# Heavy-chain and light-chain substitutions in an antibody Fv against a dinitrogenase cofactor biosynthesis domain

The target is the dinitrogenase iron-molybdenum cofactor biosynthesis domain-containing protein from Ancylomarina.

Target sequence, possibly one domain of the full protein: MIAAIPVMSDTNEAQLSSKFARSPYFVLVDKSKKVYRFVKNPFANDEKGVGPKILTLLCQDNGVDAFIAFELGLKLQQLAKAKGLQFIILNENKKQLSDILKLMGID

Starting antibody Fv, numbered sequentially along each chain: VH: EVQLQESGAELVRPGTSVKMSCKAAGYDLSLYYNGWVKQRPGHGLEWIGDIVLGLGVINYNEKFKGKATLTADTSSSTAYMQLSSLTSEDSALYYCARLGFFFGEPDSYWGQGTLVTVSA VL: DIVMTQSPASLSASVGETVTITCRASENYNLKVTWYQQKQGKSPQLLVYNTKNLAEGVPSRFSGSGSGTQFSLKINSLQPEDFGSYYCQHFFNTLRTFGTGTKLEIK

Predicted structure:
């Protein structure tokens, strides 16, 4: 199980991005192996068609099975549902990446 | 060892509220889904909602919004559910459970159930 | 919301028989399903997670399968301790839905 988390920078103290598909970075977290890595989003500034590109980047190319974010666009939600991807929409903007890493058992 | 201990049976009147507890042992309550499940004869199992304090996330089944209120207190390692405006439809066995966070996680720990009886 | 319908609702079988319980989802989200066993007077116990993975300590006579909207729990060589109720459950985007249940009784 690998989760993708949209973040504003490539450090473990990063703030979560308020946008998923146009986030500058993603953190890919493997909870079972307790490891994570950053991926730069090359599509952050594309004019259209970002949702399918993000799904290819995260799911096909990087094996992502779940998204954790403050928002997920309706079109992307529908595509994720069709692929059986889990997504968790956070109710509050108070969480940093380090808070979520602790929940994954990563110091 | 993971253990969930629920509060005792409740006999209550229609129109009142009841608050039940679920004391968690052997893990950090803030790091897992603490869920609540209703069971009545003939209705099987119904998910009410869950809470993950570490994420600031509380999820409700739409059917139970306005009926159930979920809270948790990490200092006492206890999750709570309050049921409001009780009717005979709320008479049931209520389980608390620690459930898996992601798809494919095998976490499943259940309390013994709290029997609520709503009687006129 | 997804409705999970189990079939049959009740089933009588003899020790040594093979039984199959099915669970049908009202919508196709490429779901992963969980199967629970509940013996009378006891809380539910995990049997199968992620559609086909046996929980720790579950005998190999149990097997889960399925994809899309159709899922099955198979019990080979039924034993006396297998009587009780069986529930499928889907977990999608923080929402959990239990199936309608199947009661397995000894003939």
């Amino acid at each position: 199980m690998i989760a993708a988390i949209p973040v504003m920078s490539d450090t473990n103290e990063a703030q979560l991005s308020s946008k998923f598909a146009r986030s500058p970075y993603f953190v890919l977290v493997d909870k079972s192996k307790k490891v994570y890595r950053f991926v730069k989003n090359p599509f952050a500034n594309d004019e259209k068609g970002v949702g399918p590109k993000i799904l290819t980047l995260l799911c096909q190319d990087n094996g992502v099975d779940a998204f954790i974010a403050f928002e997920l666009g309706l079109k992307l939600q529908q595509l994720a549902k069709a692929k059986g991807l889990q997504f968790i929409i956070l109710n509050e903007n108070k969480k940093q990446l380090s808070d979520i890493l602790k929940l994954m058992g990563i110091d | 060892e993971v253990q969930l201990q629920e509060s005792g049976a409740e006999l209550v009147r229609p129109g009142t509220s009841v608050k039940m507890s679920c004391k968690a042992a052997g893990y950090d309550l803030s790091l897992y889904y603490n869920g609540w499940v209703k069971q009545r004869p003939g209705h099987g199992l119904e998910w009410i909602g869950d809470i993950v304090l570490g994420l600031g996330v509380i999820n409700y089944n739409e059917k139970f919004k306005g009926k159930a209120t979920l809270t948790a207190d990490t200092s006492s390692s206890t999750a709570y559910m309050q049921l409001s405006s009780l009717t005979s439809e709320d008479s049931a066995l209520y389980y608390c459970a620690r459930l898996g966070f992601f798809f494919g996680e095998p976490d499943s720990y259940w309390g013994q159930g709290t029997l609520v009886t709503v009687s006129a | 919301d997804i409705v999970m319908t189990q079939s049959p609702a009740s089933l009588s079988a003899s020790v040594g028989e093979t039984v199959t319980i099915t669970c049908r989802a009202s919508e196709n989200y490429n779901l992963k399903v969980t199967w629970y066993q509940q013996k009378q007077g006891k809380s539910p116990q995990l049997l199968v997670y992620n559609t086909k993975n046996l929980a720790e300590g579950v005998p190999s006579r149990f097997s889960g399968s399925g994809s899309g909207t159709q899922f099955s729990l198979k019990i080979n060589s039924l034993q006396p301790e297998d009587f009780g109720s069986y529930y499928c459950q889907h977990f999608f985007n923080t929402l959990r839905t239990f199936g309608t249940g199947t009661k397995l009784e000894i003939k």

All structures and binding outcomes described here were computed by a structure prediction model; none was measured in the laboratory.

## Heavy-chain V52->L/F101->M

The modeled complex suggested that heavy-chain V52->L/F101->M, versus the starting design, tightened binding to the target. Residue 52, in CDR-H2, had no steady target contact before or after. In CDR-H3, F101 had rested against target I88 while its backbone hydrogen bonded to target Q86; M101 kept the backbone bond but gave up I88. Light-chain F92 also lost its contact with target F87. These contacts do not explain the predicted gain, and neither substitution can be credited alone. L52 and M101 were both carried into the template.

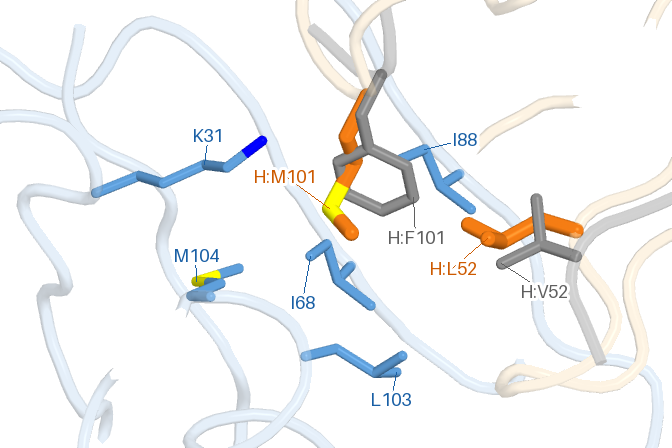
Close-up of heavy-chain F101->M and V52->L, with old side chains in gray, new ones in orange and target residues, including I88, L103 and M104, in blue. Each close-up shows one of several predicted models, with close polar atoms joined by dashes; only those that persist from model to model count as bonds in the text.

## Heavy-chain F102->D/F103->L

Put simply, heavy-chain F102->D/F103->L was predicted to make this binder stick to the target far less tightly. Both residues sit in CDR-H3. In the template, F102 filled a largely nonpolar patch formed by target M1, A3, A66, I68, I88 and M104, and also touched K31, while the backbone of F103 hydrogen bonded to Q86. The model did not place either replacement reliably, so their contacts could not be compared. A charged aspartate was probably a poor substitute for an aromatic ring in such greasy surroundings, although the share owed to F103->L is unknown. The template was unchanged.

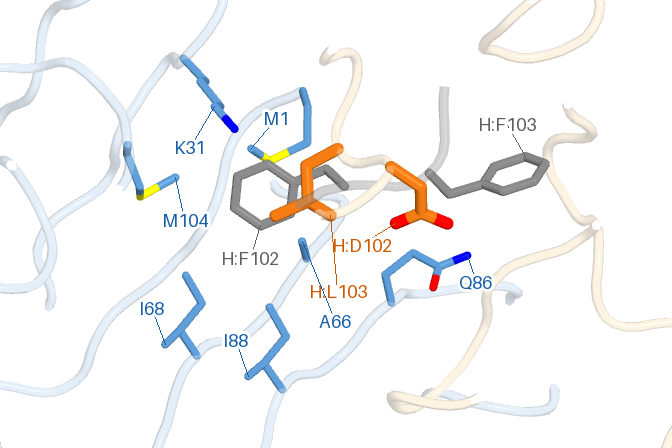
Close-up of heavy-chain F102->D and F103->L, with target residues including M1, I68, Q86, I88 and M104.

## Heavy-chain F103->M/light-chain Y29->G

When heavy-chain F103->M/light-chain Y29->G was introduced, the predicted complex with the target was no different. In CDR-H3, M103 kept the backbone hydrogen bond to target Q86 and also lay against that residue. In CDR-L1, Y29 had covered target K81 and shared a backbone-to-backbone hydrogen bond with G84; G29 retained only marginal contact there. The light-chain tyrosine may therefore have contributed little, though a compensating effect from M103 cannot be excluded. The template stayed as it was.

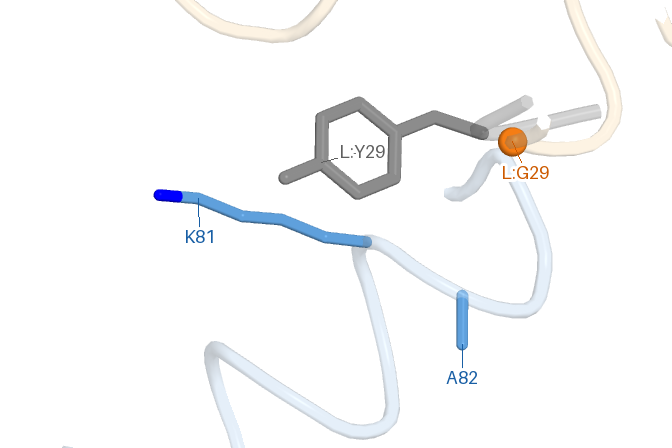
Close-up of light-chain Y29->G, with target residues K81 and A82.

## Heavy-chain M101->Y/light-chain N93->A

The modeled complex suggested that heavy-chain M101->Y/light-chain N93->A, versus the template, loosened binding to the target. In CDR-H3, Y101 gave up the backbone hydrogen bond to target Q86 and lay against K31 instead. In CDR-L3, A93 still touched target F87, and its backbone gained a hydrogen bond to Q86. Nearby, heavy-chain F102 lost M1 and A3, F103 gained M1, A66 and I68, and L31 lost L103. The bulkier tyrosine may have disturbed its neighbors in the loop, but the two substitutions were not separated. Neither was kept.

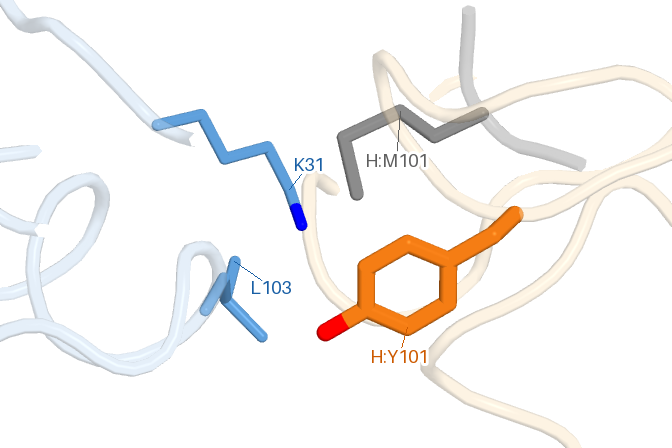
Close-up of heavy-chain M101->Y, with the old binder laid onto the new pose and target residues K31 and L103.

## Heavy-chain Y33->D/light-chain F92->R

Put simply, heavy-chain Y33->D/light-chain F92->R was predicted to make this binder stick to the target just as before. Y33, in CDR-H1, had only grazed target I88, and D33 made no steady contact. In CDR-L3, F92 had rested against target K81 and G84, whereas R92 brought a second positive charge close to K81. Like charges repel, so a penalty might have been expected; the contacts do not show why none was predicted. Heavy-chain F102 also lost A3 and A66, while L55 gained I88. The template was retained.

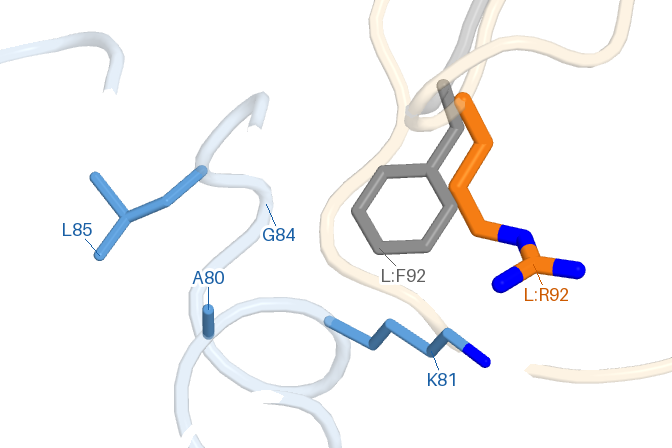
Close-up of light-chain F92->R, with target residues A80, K81, G84 and L85.

## Heavy-chain I58->H/heavy-chain F102->Q

When heavy-chain I58->H/F102->Q was introduced, the predicted complex with the target was far weaker. I58, in CDR-H2, had made only slight contact with target N91. F102 was again the residue seated among M1, A3, A66, I68, I88 and M104, beside K31. The model gave no dependable position for either new side chain. Glutamine is polar and lacks an aromatic ring, which plausibly suited this nonpolar patch badly, but I58->H was present too. The template did not change.

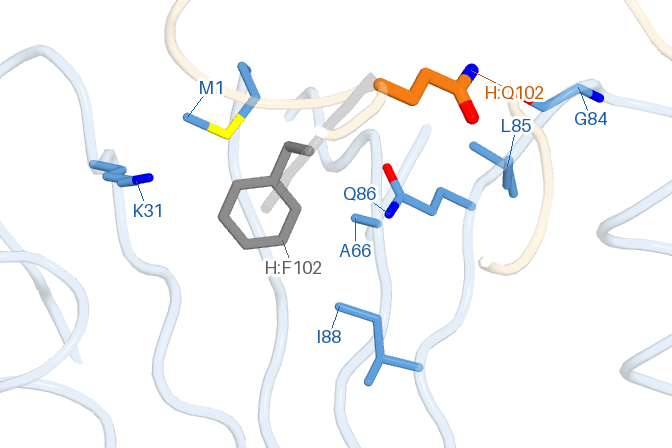
Close-up of heavy-chain F102->Q, with the variant laid onto the earlier design's pose and target residues including M1, A66, Q86 and I88.

## Light-chain F92->L/light-chain T94->E

The modeled complex suggested that light-chain F92->L/T94->E, versus the template, did not change binding to the target. Both positions are in CDR-L3. L92 kept the contacts of F92 with target K81 and G84, so an aromatic ring seemed unnecessary there. T94 had only brushed target F87; the side chain of E94 lay against F87 and hydrogen bonded to the backbone of I89. Elsewhere, light-chain Y29 gained A82 and N30 lost K83. The added contacts brought no predicted benefit, and the template was kept.

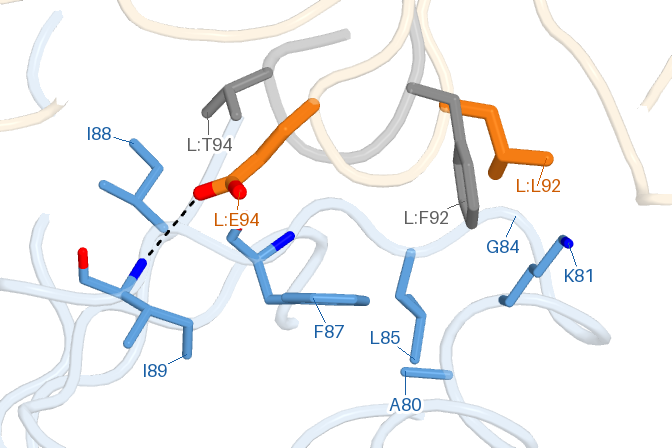
Close-up of light-chain F92->L and T94->E, with target residues including K81, G84, F87 and I89.

## Heavy-chain G54->D/heavy-chain G56->S

Put simply, heavy-chain G54->D/G56->S was predicted to make this binder stick to the target less tightly. Both glycines sit in CDR-H2, where their backbones hydrogen bonded to the target, G54 to K95 and G56 to N91. Both bonds survived. D54 additionally touched target L103, and S56 contacted and hydrogen bonded to E92. On contacts alone the variant looked richer, so they do not explain the predicted loss. The glycines remained in the template.

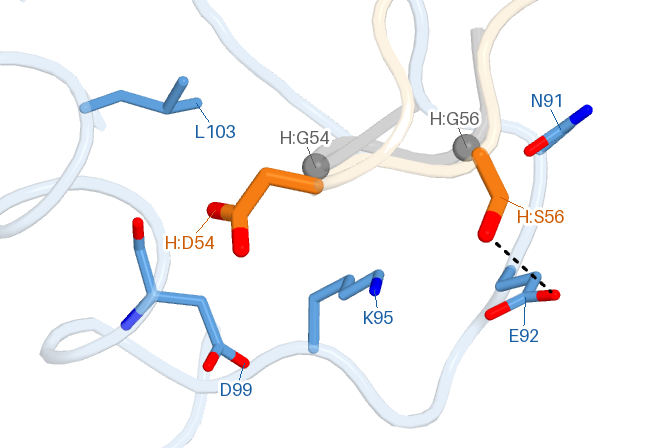
Close-up of heavy-chain G54->D and G56->S, with target residues including N91, E92, K95 and L103.

## Heavy-chain F102->S/light-chain Y29->F

When heavy-chain F102->S/light-chain Y29->F was introduced, the predicted complex with the target was far weaker. In CDR-H3, the change replaced the ring that occupied the patch around target M1, I68, I88 and M104 with a small polar side chain. In CDR-L1, Y29->F removed a hydroxyl from the residue covering K81. Neither new residue was positioned reliably in the model. Loss of nonpolar bulk at position 102 is a plausible cause, though the variant did not isolate it. Neither substitution was carried forward.

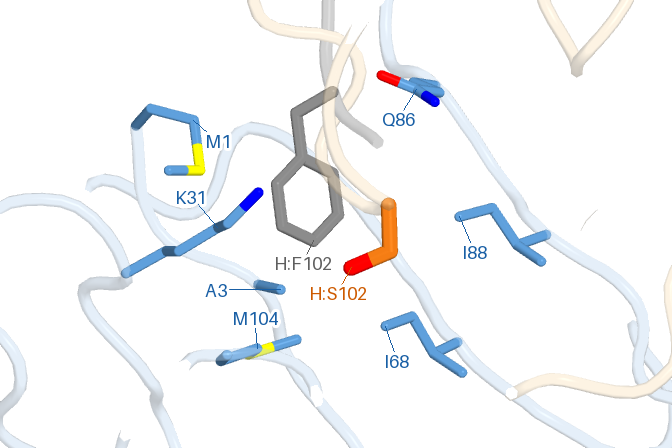
Close-up of heavy-chain F102->S, with the variant laid onto the earlier design's pose and target residues including M1, I68, I88 and M104.

## Heavy-chain Y33->G/heavy-chain F102->M

The modeled complex suggested that heavy-chain Y33->G/F102->M, versus the template, loosened binding to the target. G33, in CDR-H1, lost the slight contact of Y33 with target I88. In CDR-H3, M102 retained I88 but none of the other contacts of F102. F103 moved toward M1, K31 and M104, and the backbone hydrogen bonds from M101 and F103 to Q86 disappeared. Methionine is nonpolar, so greasiness alone was apparently not enough at position 102 in this setting, with the caveat that Y33 had changed as well. The template stood.

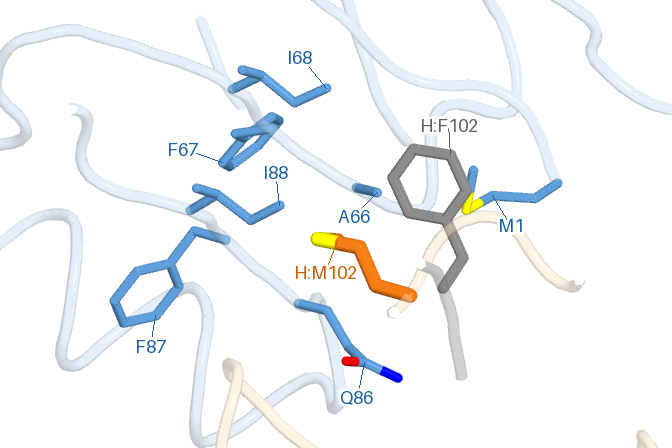
Close-up of heavy-chain F102->M, with target residues including M1, A66, I68, Q86 and I88.

## Heavy-chain V57->A/heavy-chain F102->L

Put simply, heavy-chain V57->A/F102->L was predicted to make this binder stick to the target more tightly. In CDR-H2, A57 gave up the contact of V57 with target L90. In CDR-H3, L102 settled against L103 and M104 as the pose shifted. F103 now occupied the nonpolar patch that F102 had filled, touching M1, A3, A66, F67, I68, I88 and M104. L31 reached K102 and M101 reached G105, while the backbone hydrogen bonds from G56 to N91 and from M101 and F103 to Q86 were lost. The smaller leucine may have made room for F103, but V57->A could also have contributed. A57 and L102 joined the template.

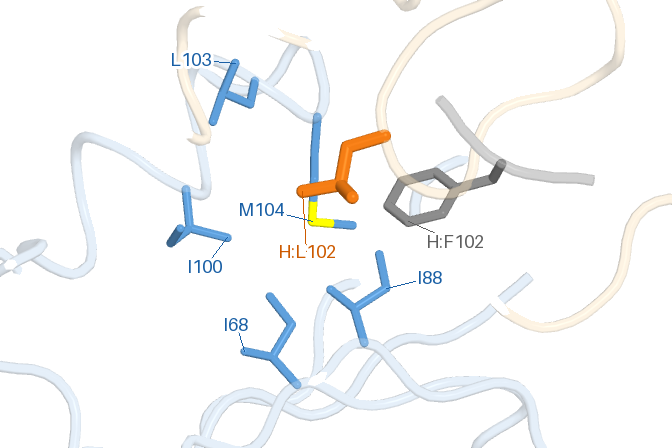
Close-up of heavy-chain F102->L, with the old binder laid onto the new pose and target residues I68, I88, I100, L103 and M104.

## Heavy-chain L102->F/heavy-chain F103->K

When heavy-chain L102->F/F103->K was introduced, the predicted complex with the target was weaker. F102 returned to the patch around target M1, A3, A66, I68, I88 and M104, and the pose shifted again. K103 kept only M1 from the nonpolar contacts of F103, while its side chain hydrogen bonded to the backbone of G84 and its own backbone to Q86. L31 lost K102 and M101 lost G105. The new polar bonds seemingly did not repay the lost nonpolar contact at position 103. The template kept L102 and F103.

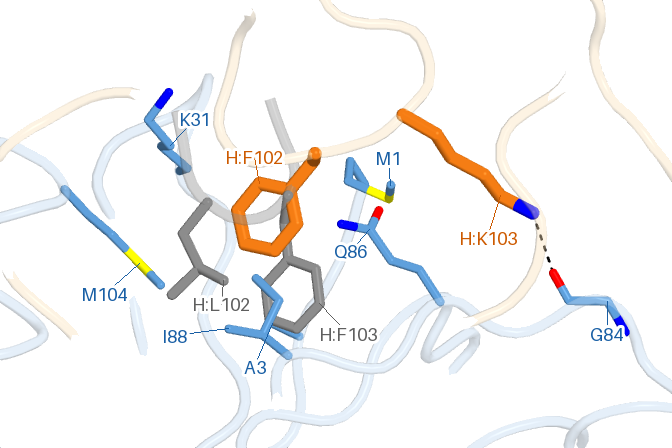
Close-up of heavy-chain L102->F and F103->K, with the old binder laid onto the new pose and target residues including M1, G84, Q86 and M104.

## Heavy-chain L102->F/light-chain T94->Q

The modeled complex suggested that heavy-chain L102->F/light-chain T94->Q, versus the template, loosened binding to the target. F102 again took the patch around M1, I68, I88 and M104, and backbone hydrogen bonds from M101 and F103 to Q86 reappeared. L31 lost K102, M101 lost G105 and F103 lost A3. In CDR-L3, T94 had touched target I88; the side chain of Q94 instead contacted F87 and hydrogen bonded to its backbone. The result fitted a preference for leucine at 102, without excluding harm from Q94. Nothing was carried forward.

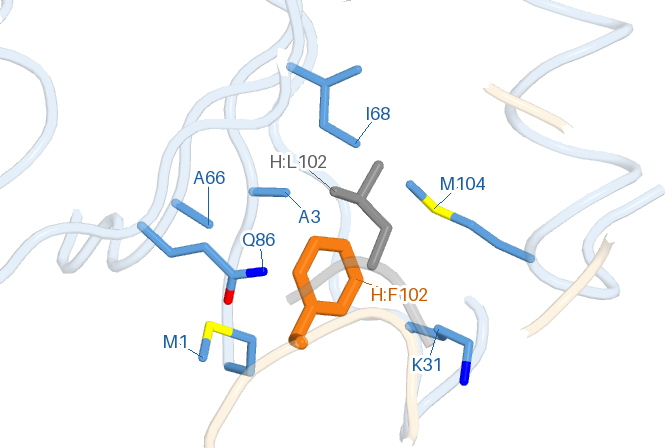
Close-up of heavy-chain L102->F, with the old binder laid onto the new pose and target residues including M1, A66, I68, Q86 and M104.

## Heavy-chain L31->A/heavy-chain L53->A

Put simply, heavy-chain L31->A/L53->A was predicted to make this binder stick to the target far less tightly. L31, in CDR-H1, had lain against target K102; A31 only skimmed L103. Position 53, in CDR-H2, had no steady target contact in either form. M101 also lost G105, L102 exchanged L103 for I88, and light-chain F92 lost Q86. The shorter alanine at 31 probably covered too little of the target, although an indirect effect of L53->A remains possible. Both leucines stayed.

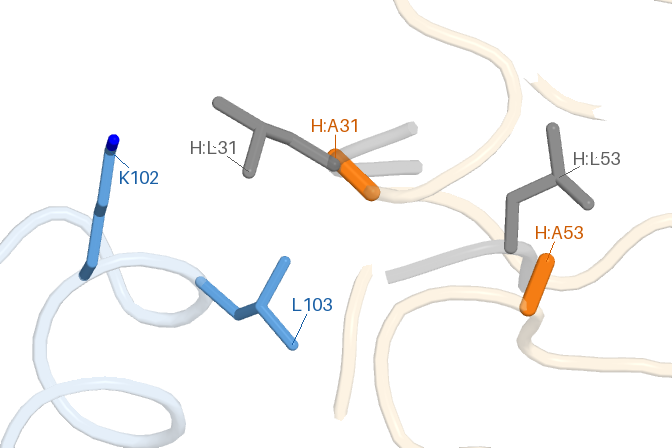
Close-up of heavy-chain L31->A and L53->A, with target residues K102 and L103.

## Heavy-chain S30->L/heavy-chain L102->K

When heavy-chain S30->L/L102->K was introduced, the predicted complex with the target was far weaker. S30, in CDR-H1, had made slight contact with target L103, and L102 had rested on L103 and M104. Neither replacement was placed reliably. A positively charged lysine was probably ill suited to those nonpolar neighbors, but S30->L was not tested separately. The template was unchanged.

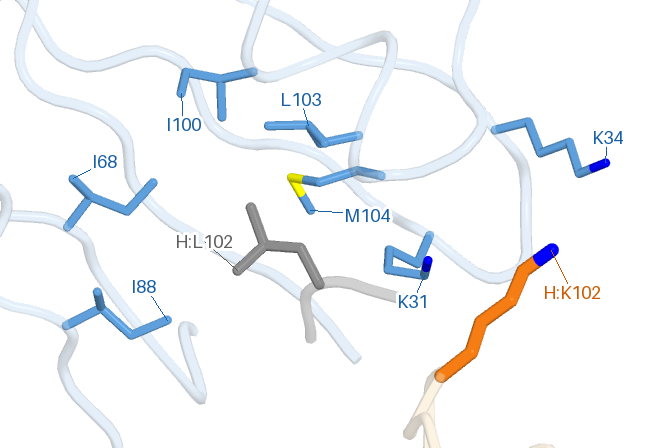
Close-up of heavy-chain L102->K, with the variant laid onto the earlier design's pose and target residues including I88, I100, L103 and M104.

## Heavy-chain F103->V/light-chain Y29->W

The modeled complex suggested that heavy-chain F103->V/light-chain Y29->W, versus the template, greatly loosened binding to the target. V103 kept M1 and regained a backbone hydrogen bond to Q86, but lost the rest of the nonpolar patch. W29 held K81 and added A82. With the shifted pose, L31 lost K102, M101 exchanged G105 for K31, and L102 lost L103. Valine was probably too small to replace the phenylalanine, though W29 may have played a part. Neither substitution was retained.

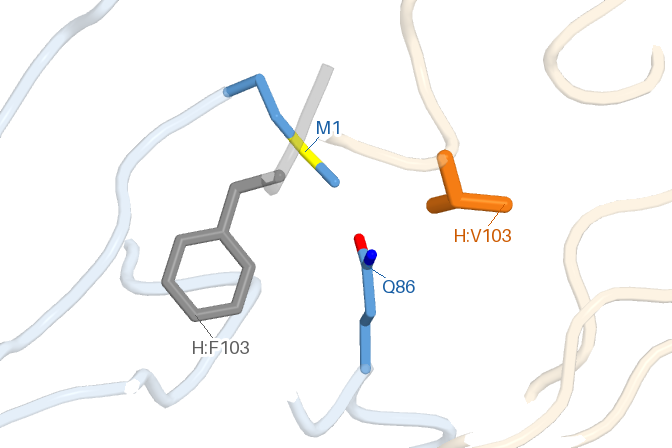
Close-up of heavy-chain F103->V, with the old binder laid onto the new pose and target residues M1 and Q86.

## Heavy-chain F103->R/light-chain F92->Y

Put simply, heavy-chain F103->R/light-chain F92->Y was predicted to make this binder stick to the target less tightly. R103 touched M1 and Q86, its side chain hydrogen bonded to the backbone of G84, and its backbone bonded to Q86. It nevertheless abandoned A3, A66, F67, I68, I88 and M104. Y92 kept K81 but exchanged L85 and Q86 for G84. The charged arginine likely could not replace the greasy contacts of F103; the effect of Y92 was not isolated. The template remained in place.

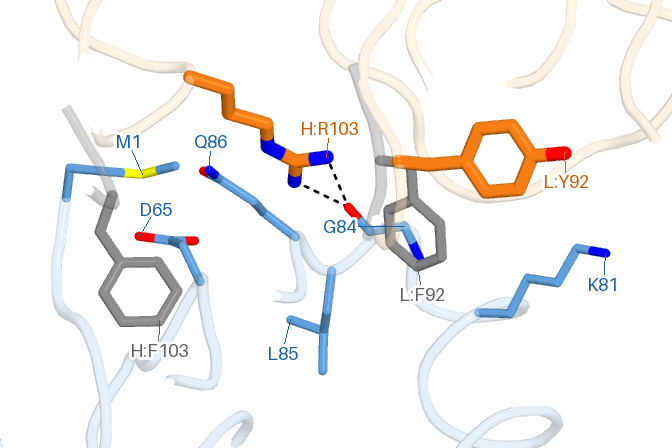
Close-up of heavy-chain F103->R and light-chain F92->Y, with the old binder laid onto the new pose and target residues including M1, K81, G84 and Q86.

## Final design

The best design carried heavy-chain V52->L, V57->A, F101->M and F102->L, and was predicted to bind far better than the starting design. Its modeled interface was held with only moderate confidence.

Final antibody Fv: VH: EVQLQESGAELVRPGTSVKMSCKAAGYDLSLYYNGWVKQRPGHGLEWIGDILLGLGAINYNEKFKGKATLTADTSSSTAYMQLSSLTSEDSALYYCARLGMLFGEPDSYWGQGTLVTVSA VL: DIVMTQSPASLSASVGETVTITCRASENYNLKVTWYQQKQGKSPQLLVYNTKNLAEGVPSRFSGSGSGTQFSLKINSLQPEDFGSYYCQHFFNTLRTFGTGTKLEIK

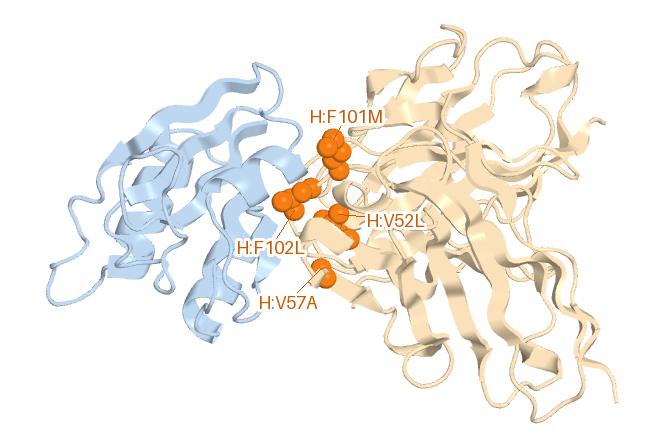
The whole final complex, with the target in pale blue, the binder in pale orange and the side chains that differ from the start as orange spheres.

## What this target wants from a binder

The predictions favored a greasy CDR-H3 tip set against the target's nonpolar patch of M1, A3, A66, F67, I68, I88 and M104. In the final pose, heavy-chain F103 filled that patch, and a large aromatic side chain was favored there: valine, lysine and arginine all accompanied predicted losses, even where polar bonds were gained. Methionine at 103 had been neutral, but only in the earlier pose.

Heavy-chain position 102 favored leucine, resting on L103 and M104. Aspartate, glutamine, serine and lysine all came with large predicted losses, so polar or charged groups are best avoided. Phenylalanine and methionine also fared worse than leucine, which suggests that shape matters as well as greasiness. Every one of these variants carried a second substitution, so the lesson rests on their agreement.

Around this center, the predictions favored keeping a leucine at heavy-chain 31, against K102, and the glycines at 54 and 56. L55, against L90 and L103, was never varied. Methionine at 101 was part of a favorable pair, while tyrosine there was part of an unfavorable one.

The light chain appeared more forgiving. Position 92, beside K81, accepted leucine or arginine without predicted change, and position 94 accepted glutamate. Glycine at 29 was neutral, whereas the phenylalanine and tryptophan variants fell far behind alongside disruptive CDR-H3 changes, so their own effects remain open. Across the series, added hydrogen bonds were a poor guide to predicted improvement; keeping the nonpolar center filled was a better one.